# Side-chain requirements for a minibinder against a pentapeptide repeat protein

The target is a pentapeptide repeat protein from Roseobacteraceae, possibly one domain of a longer chain. The site lies toward the N-terminus of this sequence, where short strands and loops present arginines, hydrophobic side chains and backbone groups available for hydrogen bonding.

Target sequence: MSSGRSFRDRDMSGSTFEAVDLSGATLSDVSLAGATLENVDMAACTLTNANLSGASLRDVNLSGAVLSNANIDGATLDGILLTDLLARWRDG

The starting minibinder has 87 residues: DNDRYAETEEELIEAVLDALDDDDEEEGVLVIYRDPNGKEYLIPFAEPPRTADEKIAKIERLRALNPKIFNSGISDEIIARIRERAR

A model of the two together, with the target as the first chain:
């Protein structure tokens, strides 16, 4: 896989990613708080130290993606709170 | 900070062409387009195309994915300028 470029130390809160390609990218120390991601290719994307609070992800390709040290409070995937998904998995 | 800002269609065309030609090996280009309604779209250019053919293919992919932003007027103009540079 060709290495993708990095996006670092960015405040992208409240922004819209619609029908874009982030595959292979590295996003580190970024805020996506309240952002909308719709129809986004994030295959093999790495998000590190990312704030995703309140973010909305719909039609997103997350195959092979890595999230570490991410704030997911209020974030939804296909309308489902990520914290609800994790709680169900852990209790399950 | 490798950001490009655009508020008009011509500025978007120029920002995308600059992003396609960016030579920073580590930092991607983020094109920030504010449409006439005030909505802000972030268009990342993370993987650099190297050839004119690769640049054109990327624009055709963007057009297919987001025809609201990359309508034929915008995408055809970008492609024409890529081809002109390659001649």
């Amino acid at each position: 896989m060709s290495s993708g470029r990095s996006f670092r130390d960015r405040d992208m809160s409240g922004s819209t990613f619609e029908a874009v390609d982030l595959s292979g990218a590295t996003l580190s120390d970024v805020s996506l708080a309240g952002a909308t991601l719709e129809n986004v290719d994030m295959a093999a994307c790495t998000l590190t130290n990312a704030n995703l609070s309140g973010a909305s992800l719909r039609d997103v390709n997350l195959s092979g993606a890595v999230l570490s040290n991410a704030n997911i409070d209020g974030a939804t995937l296909d309308g489902i709170l990520l914290t609800d998904l994790l709680a169900r998995w852990r209790d399950g | 900070d490798n950001d490009r800002y655009a508020e008009t269609e011509e500025e978007l065309i120029e920002a995308v062409l600059d992003a396609l030609d960016d030579d920073d090996e580590e930092e991607g280009v983020l094109v920030i387009y504010r449409d006439p309604n005030g909505k802000e779209y972030l268009i990342p250019f993370a993987e650099p195309p190297r050839t004119a053919d690769e640049k054109i293919a990327k624009i055709e992919r963007l057009r297919a994915l987001n025809p609201k932003i990359f309508n034929s007027g915008i995408s055809d103009e970008i492609i024409a300028r890529i081809r002109e540079r390659a001649r």

Initially, an acidic binder loop meets target Arg5, Ser6 and Arg10, while the binder's third strand pairs with the backbone of target Thr16. All structures here are computed, and every shift in binding is a prediction, not a measurement. Each design is made from and compared with the baseline, the best design up to that point.

## 1. D3N/L42A

The pair D3N/L42A is predicted to be helpful and becomes the baseline. Binder Asn3 hydrogen-bonds to target Arg10, where aspartate formed a salt bridge. On the binder's third strand, Ala42 gives up leucine's contacts with target Met12 and Ser15 but keeps those with Thr16 and Phe17. Binder Leu30 now reaches target Met12, and binder Gly28 bonds to target Arg10. A smaller residue 42 may allow a closer fit, although neither replacement is tested alone.

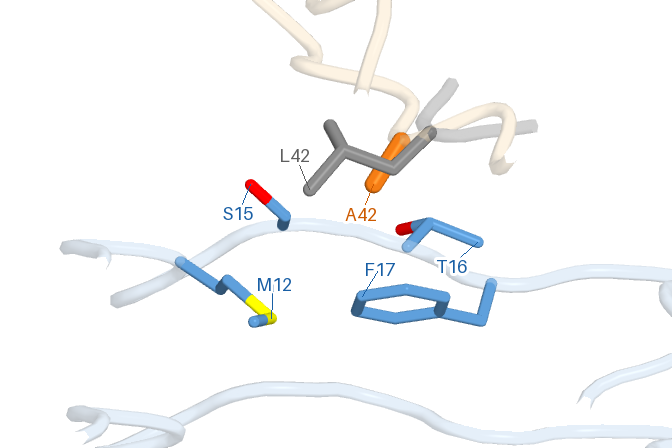
L42A, with the old side chain in gray, the new one in orange, and target Met12, Ser15, Thr16 and Phe17 in blue. Throughout, dashed lines are the polar contacts of just the one model drawn; a bond that most other predictions lack is treated as absent in the text.

## 2. L30D/K39T

L30D/K39T is predicted to be very harmful. In the baseline, the binder's strand residues Leu30 and Lys39 rest against target Met12 and Thr16, respectively. The variant cannot be placed reliably, plausibly because aspartate brings a charge to a hydrophobic patch.

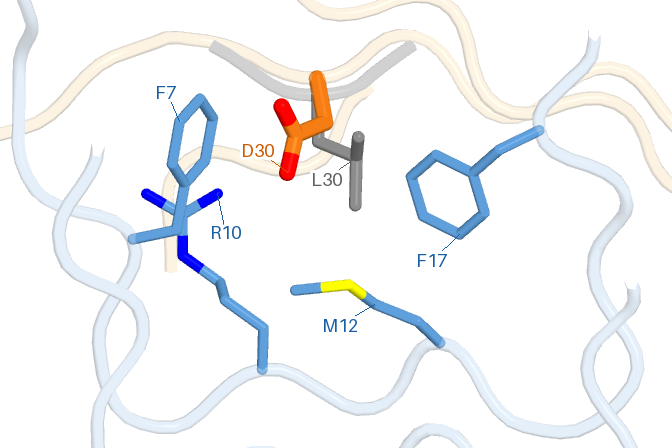
L30D superimposed on the baseline pose, with target Phe7, Arg10, Met12 and Phe17.

## 3. E27I/E40F/P48K

Together, E27I/E40F/P48K are predicted to be harmful, and the binding geometry becomes uncertain. Isoleucine cannot reproduce the salt bridges from binder Glu27 to target Arg8 and Arg10. That is a likely cost, but the design also alters binder Glu40, which pairs with target Thr16, and binder Pro48, which lies against target Arg5.

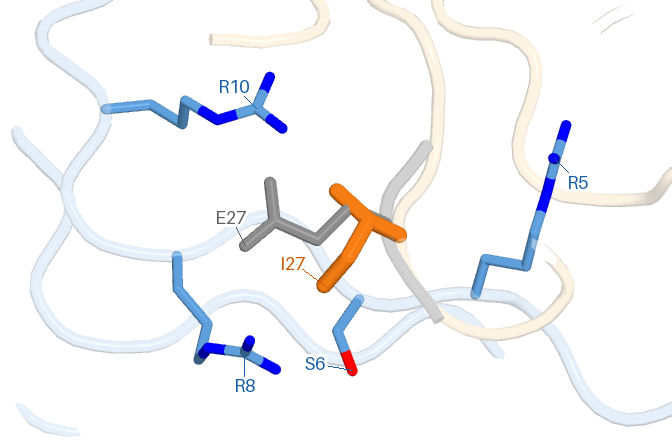
E27I with target Arg5, Ser6, Arg8 and Arg10.

## 4. K39L/A42M/E47N

The design K39L/A42M/E47N is predicted to be harmful. Binder Leu39 loses lysine's contact with target Thr16, and binder Asn47 trades packing against target Ser3 for a hydrogen bond to the Ser23 backbone. Binder Met42 adds contact with target Ser15, so extra packing there does not ensure a better design.

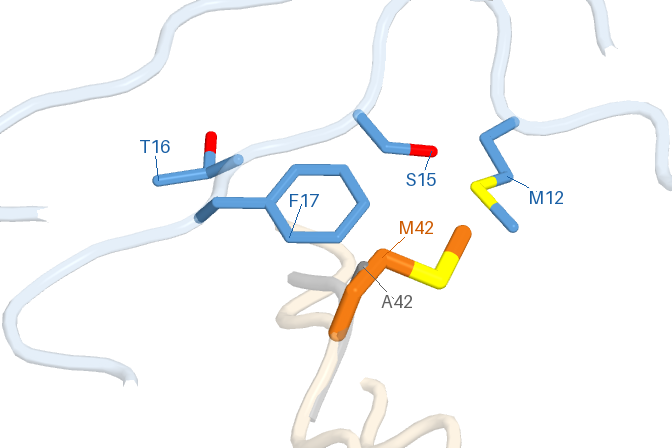
A42M with target Met12, Ser15, Thr16 and Phe17.

## 5. D24L/G28E/K39L

For D24L/G28E/K39L, the predicted effect is severely harmful, and no dependable complex emerges. The baseline loop bonds through its backbone, from binder Asp24 to target Arg5 and from binder Gly28 to target Ser6 and Arg10. Glycine permits close approaches and unusual backbone angles, which glutamate may prevent.

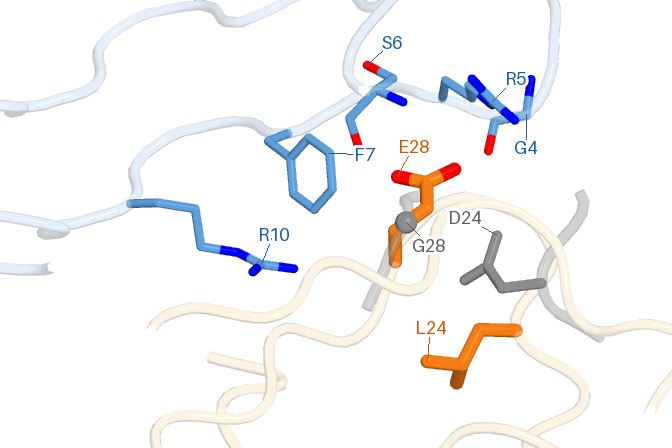
G28E and D24L with target Arg5, Ser6, Phe7 and Arg10.

## 6. E26R/E40Y

E26R/E40Y is predicted to be harmful. The replaced residues keep their backbone pairing with target Ser6 and Thr16, but binder Arg26 now sits near target Arg8, and binder Glu47 loses contact with target Ser3. Repulsion between the arginines is a reasonable explanation, though the tyrosine may contribute.

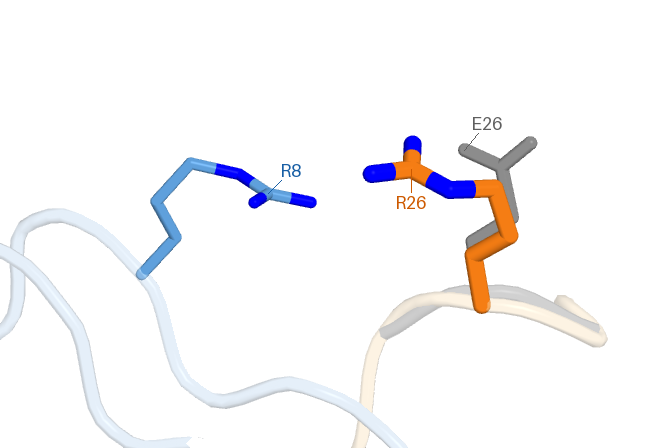
E26R with target Arg8.

## 7. E26Q/A42R/P48I

Combining E26Q/A42R/P48I is predicted to be very harmful and leaves the binder's position unresolved. Where binder Ala42 meets target Phe17, a long, charged arginine is probably hard to accommodate. The other replacements remove a negative charge near target Ser6 and a rigid proline against target Arg5.

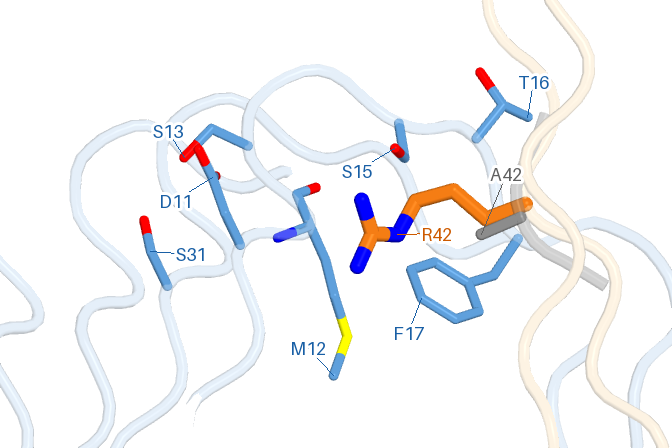
A42R overlaid on the baseline pose, with target residues including Met12, Ser15, Thr16 and Phe17.

## 8. D24N/E26P/E27I

The loop replacements D24N/E26P/E27I are predicted to be strongly harmful. With no trustworthy pose, the explanation rests on the baseline contacts. The loop sheds much of its negative charge beside the target's arginines, and proline lacks the amide hydrogen that binder residue 26 may need to pair with target Ser6.

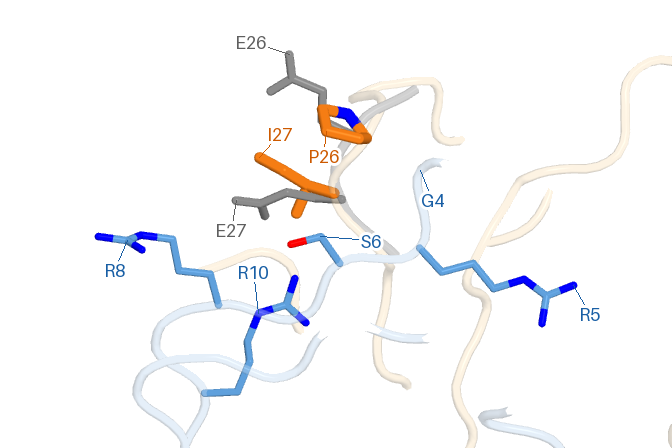
E27I and E26P with target Arg5, Ser6, Arg8 and Arg10.

## 9. D23N/E40R/P48L

D23N/E40R/P48L is predicted to be very harmful, with no well-defined complex. Binder Asp23 only grazes target Arg5, whereas binder Pro48 packs against it. Losing that proline, or making the binder more positive near an arginine-rich site, could account for the result.

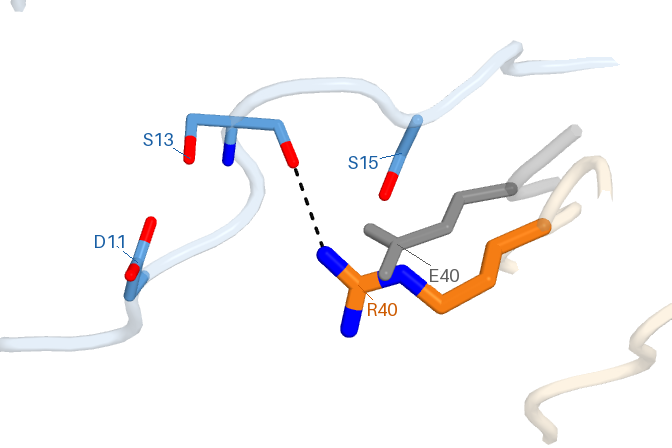
E40R with target Asp11, Ser13 and Ser15.

## 10. N3L/D24R/E47M

The set N3L/D24R/E47M is predicted to be severely harmful, and its contacts cannot be assigned. Leucine cannot make a side-chain hydrogen bond to target Arg10 as binder Asn3 does. Binder Arg24 may also repel target Arg5, while the effect of methionine near target Ser3 is unclear.

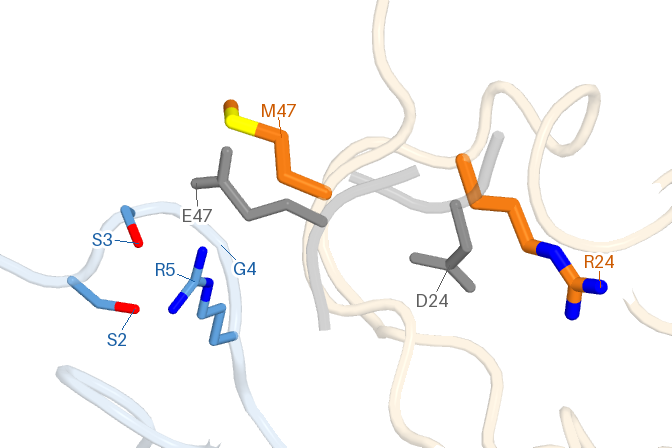
E47M and D24R with target Ser2, Ser3, Gly4 and Arg5.

## 11. D22N/I32L/P44Q

Introducing D22N/I32L/P44Q is predicted to be very harmful and yields no reliable arrangement of the chains. Binder Pro44 normally nestles among target Phe7, Val20 and Leu22, a setting likely to suit polar glutamine poorly. Neutralizing binder Asp22 also rules out its salt bridge to target Arg5. Binder Ile32 has no persistent target contact to lose.

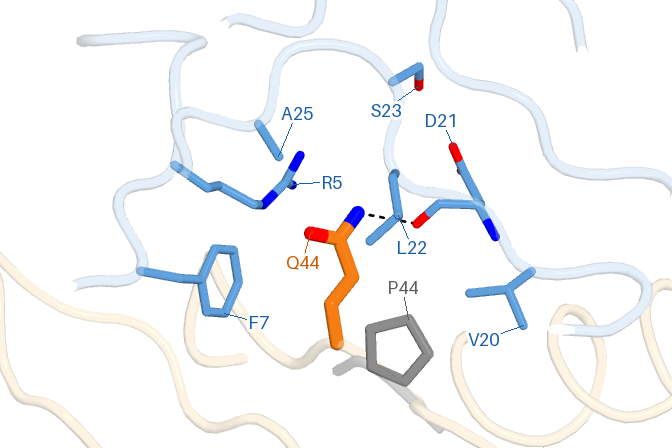
P44Q with target residues including Phe7, Val20 and Leu22.

## 12. G28L/A42I/E47D

G28L/A42I/E47D is predicted to be strongly harmful, and the pose is again uncertain. Binder positions 28 and 42 both gain bulk where their backbones pair with the target, at Ser6 and Thr16. Crowding is a plausible cause, though shortening binder Glu47 beside target Ser3 may also matter.

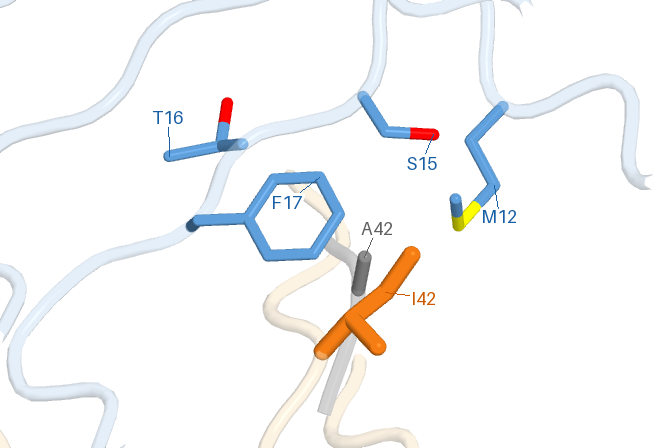
A42I with target Met12, Ser15, Thr16 and Phe17.

## 13. E40L/A42G/E47R

The design E40L/A42G/E47R is predicted to be helpful, and all three replacements enter the baseline. Binder Leu40 adds packing against target Gly14 and Ser15, while binder Arg47 hydrogen-bonds to target Ser3 and Ser23. Binder Gly42 stays paired with target Thr16 but no longer touches Phe17. Binder Leu30 gains contact with that ring and with target Phe7, suggesting that glycine makes room for the neighbouring strand. The individual contributions cannot be separated.

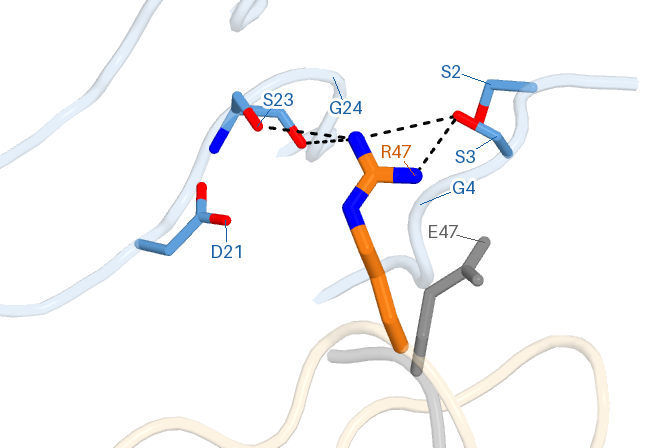
E47R with target residues including Ser3, Asp21 and Ser23.

## 14. D22S/E26D/E77R

Against this baseline, D22S/E26D/E77R is predicted to be very harmful. Binder Ser22 loses aspartate's salt bridge and backbone hydrogen bond to target Arg5, and binder Asp26 only brushes target Gly4 and Ser6. Hydrogen bonds from binder Ala46 to target Arg5 and from binder Arg47 to the target Ser23 side chain also disappear. Binder position 77, in the third helix, makes no stable target contact either way, which points toward a loosened acidic loop.

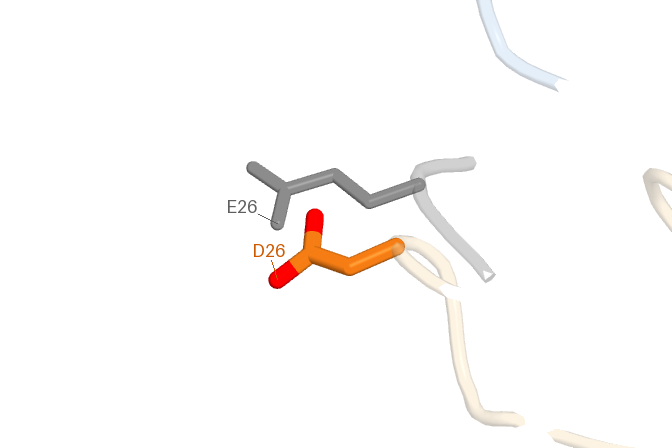
The binder's E26D replacement in close-up.

## 15. E26D/V31I/L62M

E26D/V31I/L62M is predicted to be helpful and is carried forward as the baseline. Here binder Asp26 keeps the backbone pairing with target Ser6 and adds a salt bridge to Arg8. Binder Ile31, in the second strand, and Met62, in the second helix, have no lasting target contacts but could act through the fold. Since E26D also occurs in design 14, the harm there probably depends on its companions, most plausibly D22S.

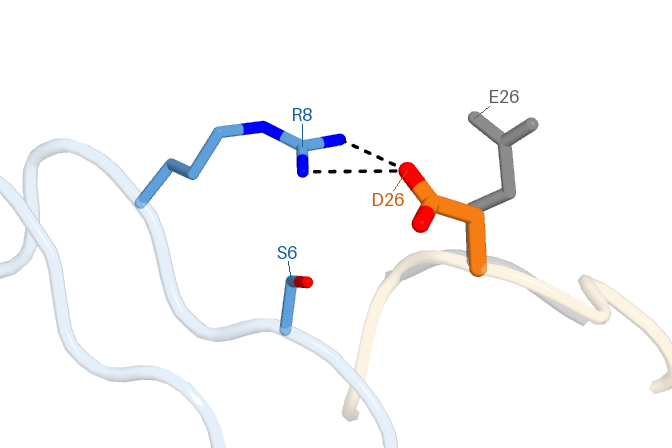
E26D with target Ser6 and Arg8.

## 16. D1S/G42V

The pair D1S/G42V is predicted to be severely harmful, leaving no credible pose. Removing binder Asp1 should, if anything, ease repulsion from target Asp11. Suspicion therefore falls on the branched valine, which may obstruct the binder strand's approach to target Thr16.

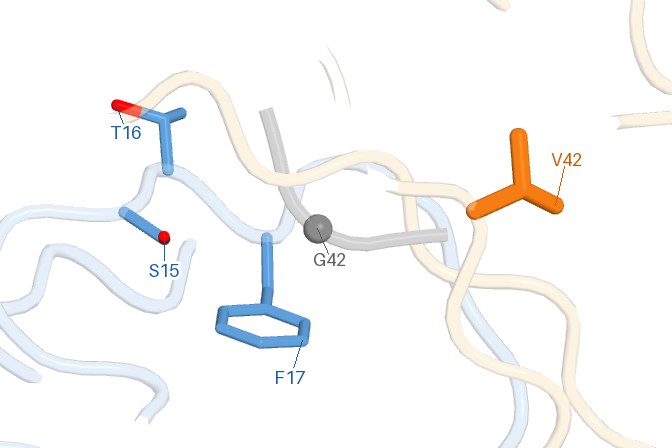
G42V superimposed on the baseline pose, with target Ser15, Thr16 and Phe17.

## 17. L40Y/F45W

For L40Y/F45W, the predicted effect is very harmful. Binder Tyr40 stays paired with target Thr16 but loses leucine's packing against Ser15, and binder Leu30 parts from target Phe7. Binder Trp45, like phenylalanine, only skims target Arg5 and Phe7. Hydrogen bonds are both gained and lost elsewhere, so the contacts only partly explain the size of the effect.

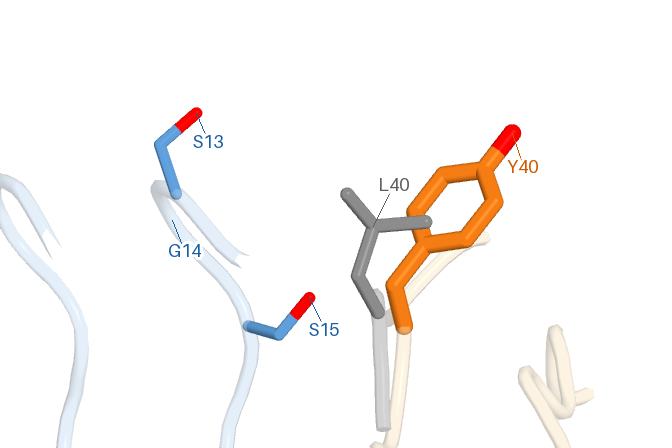
L40Y with target Ser13, Gly14 and Ser15.

## 18. D24F/E25D

D24F/E25D is predicted to be strongly harmful. Binder Phe24 lies against target Arg5 in place of a backbone hydrogen bond, while binder residue 25 remains peripheral. Binder Asp22 loses its salt bridge to the same arginine, and binder Leu40 loses contact with target Ser15. Aromatic packing seems a poor substitute for the polar network around target Arg5.

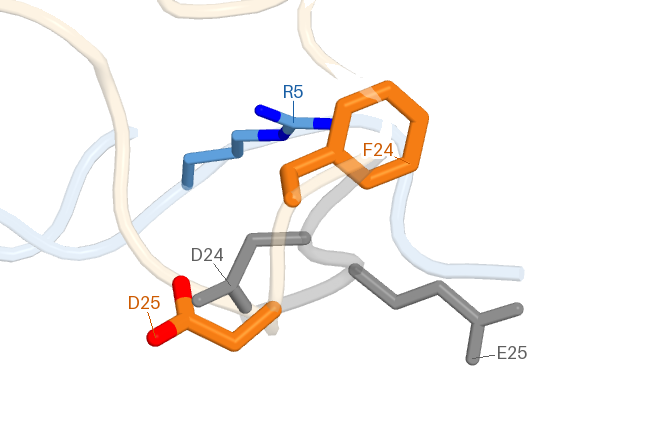
D24F and E25D with target Arg5.

## The resulting binder

Design 15 is the best overall and is predicted to bind far better than the start, from which it differs by D3N/E26D/V31I/E40L/L42G/E47R/L62M.

Final sequence: DNNRYAETEEELIEAVLDALDDDDEDEGVLIIYRDPNGKLYGIPFARPPRTADEKIAKIERMRALNPKIFNSGISDEIIARIRERAR

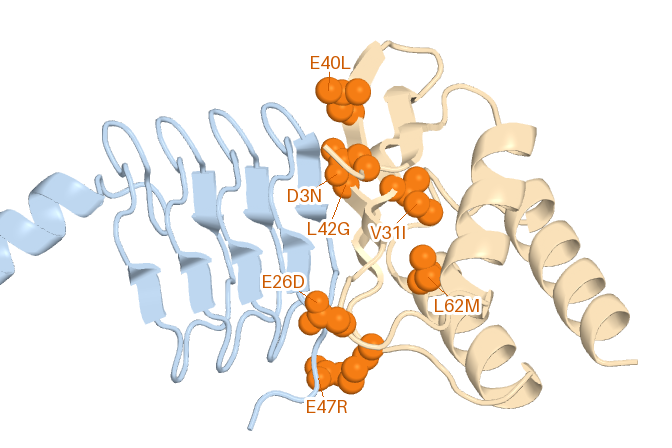
The whole final complex, with the target in pale blue, the binder in pale orange and side chains that differ from the start as orange spheres.

## What the target asks of a binder

Because replacements always come in groups, preferences at single positions are inferences. The predictions favor an acidic loop facing the target's arginines: binder Asp22 and Asp24 at target Arg5, binder Asp26 at target Arg8, and binder Glu27 at target Arg8 and Arg10. Binder Asp26 and Gly28 also pair with the backbone of target Ser6.

Along the binder's third strand, they favor backbone pairing with target Thr16, with leucine at position 40 and glycine or alanine at 42. Nonpolar binder Leu30 and Pro44 cover target Phe7, Met12, Phe17, Val20 and Leu22. In the following loop, binder Ala46 and Pro48 hold target Arg5, while binder Arg47 reaches target Ser23 and, in the final model, forms a salt bridge with target Asp21.

The predictions disfavor removing or reversing the acidic loop's charge, adding bulk at binder positions 28 or 42, placing polar side chains at 30 or 44, and putting aromatic residues or arginine at 40.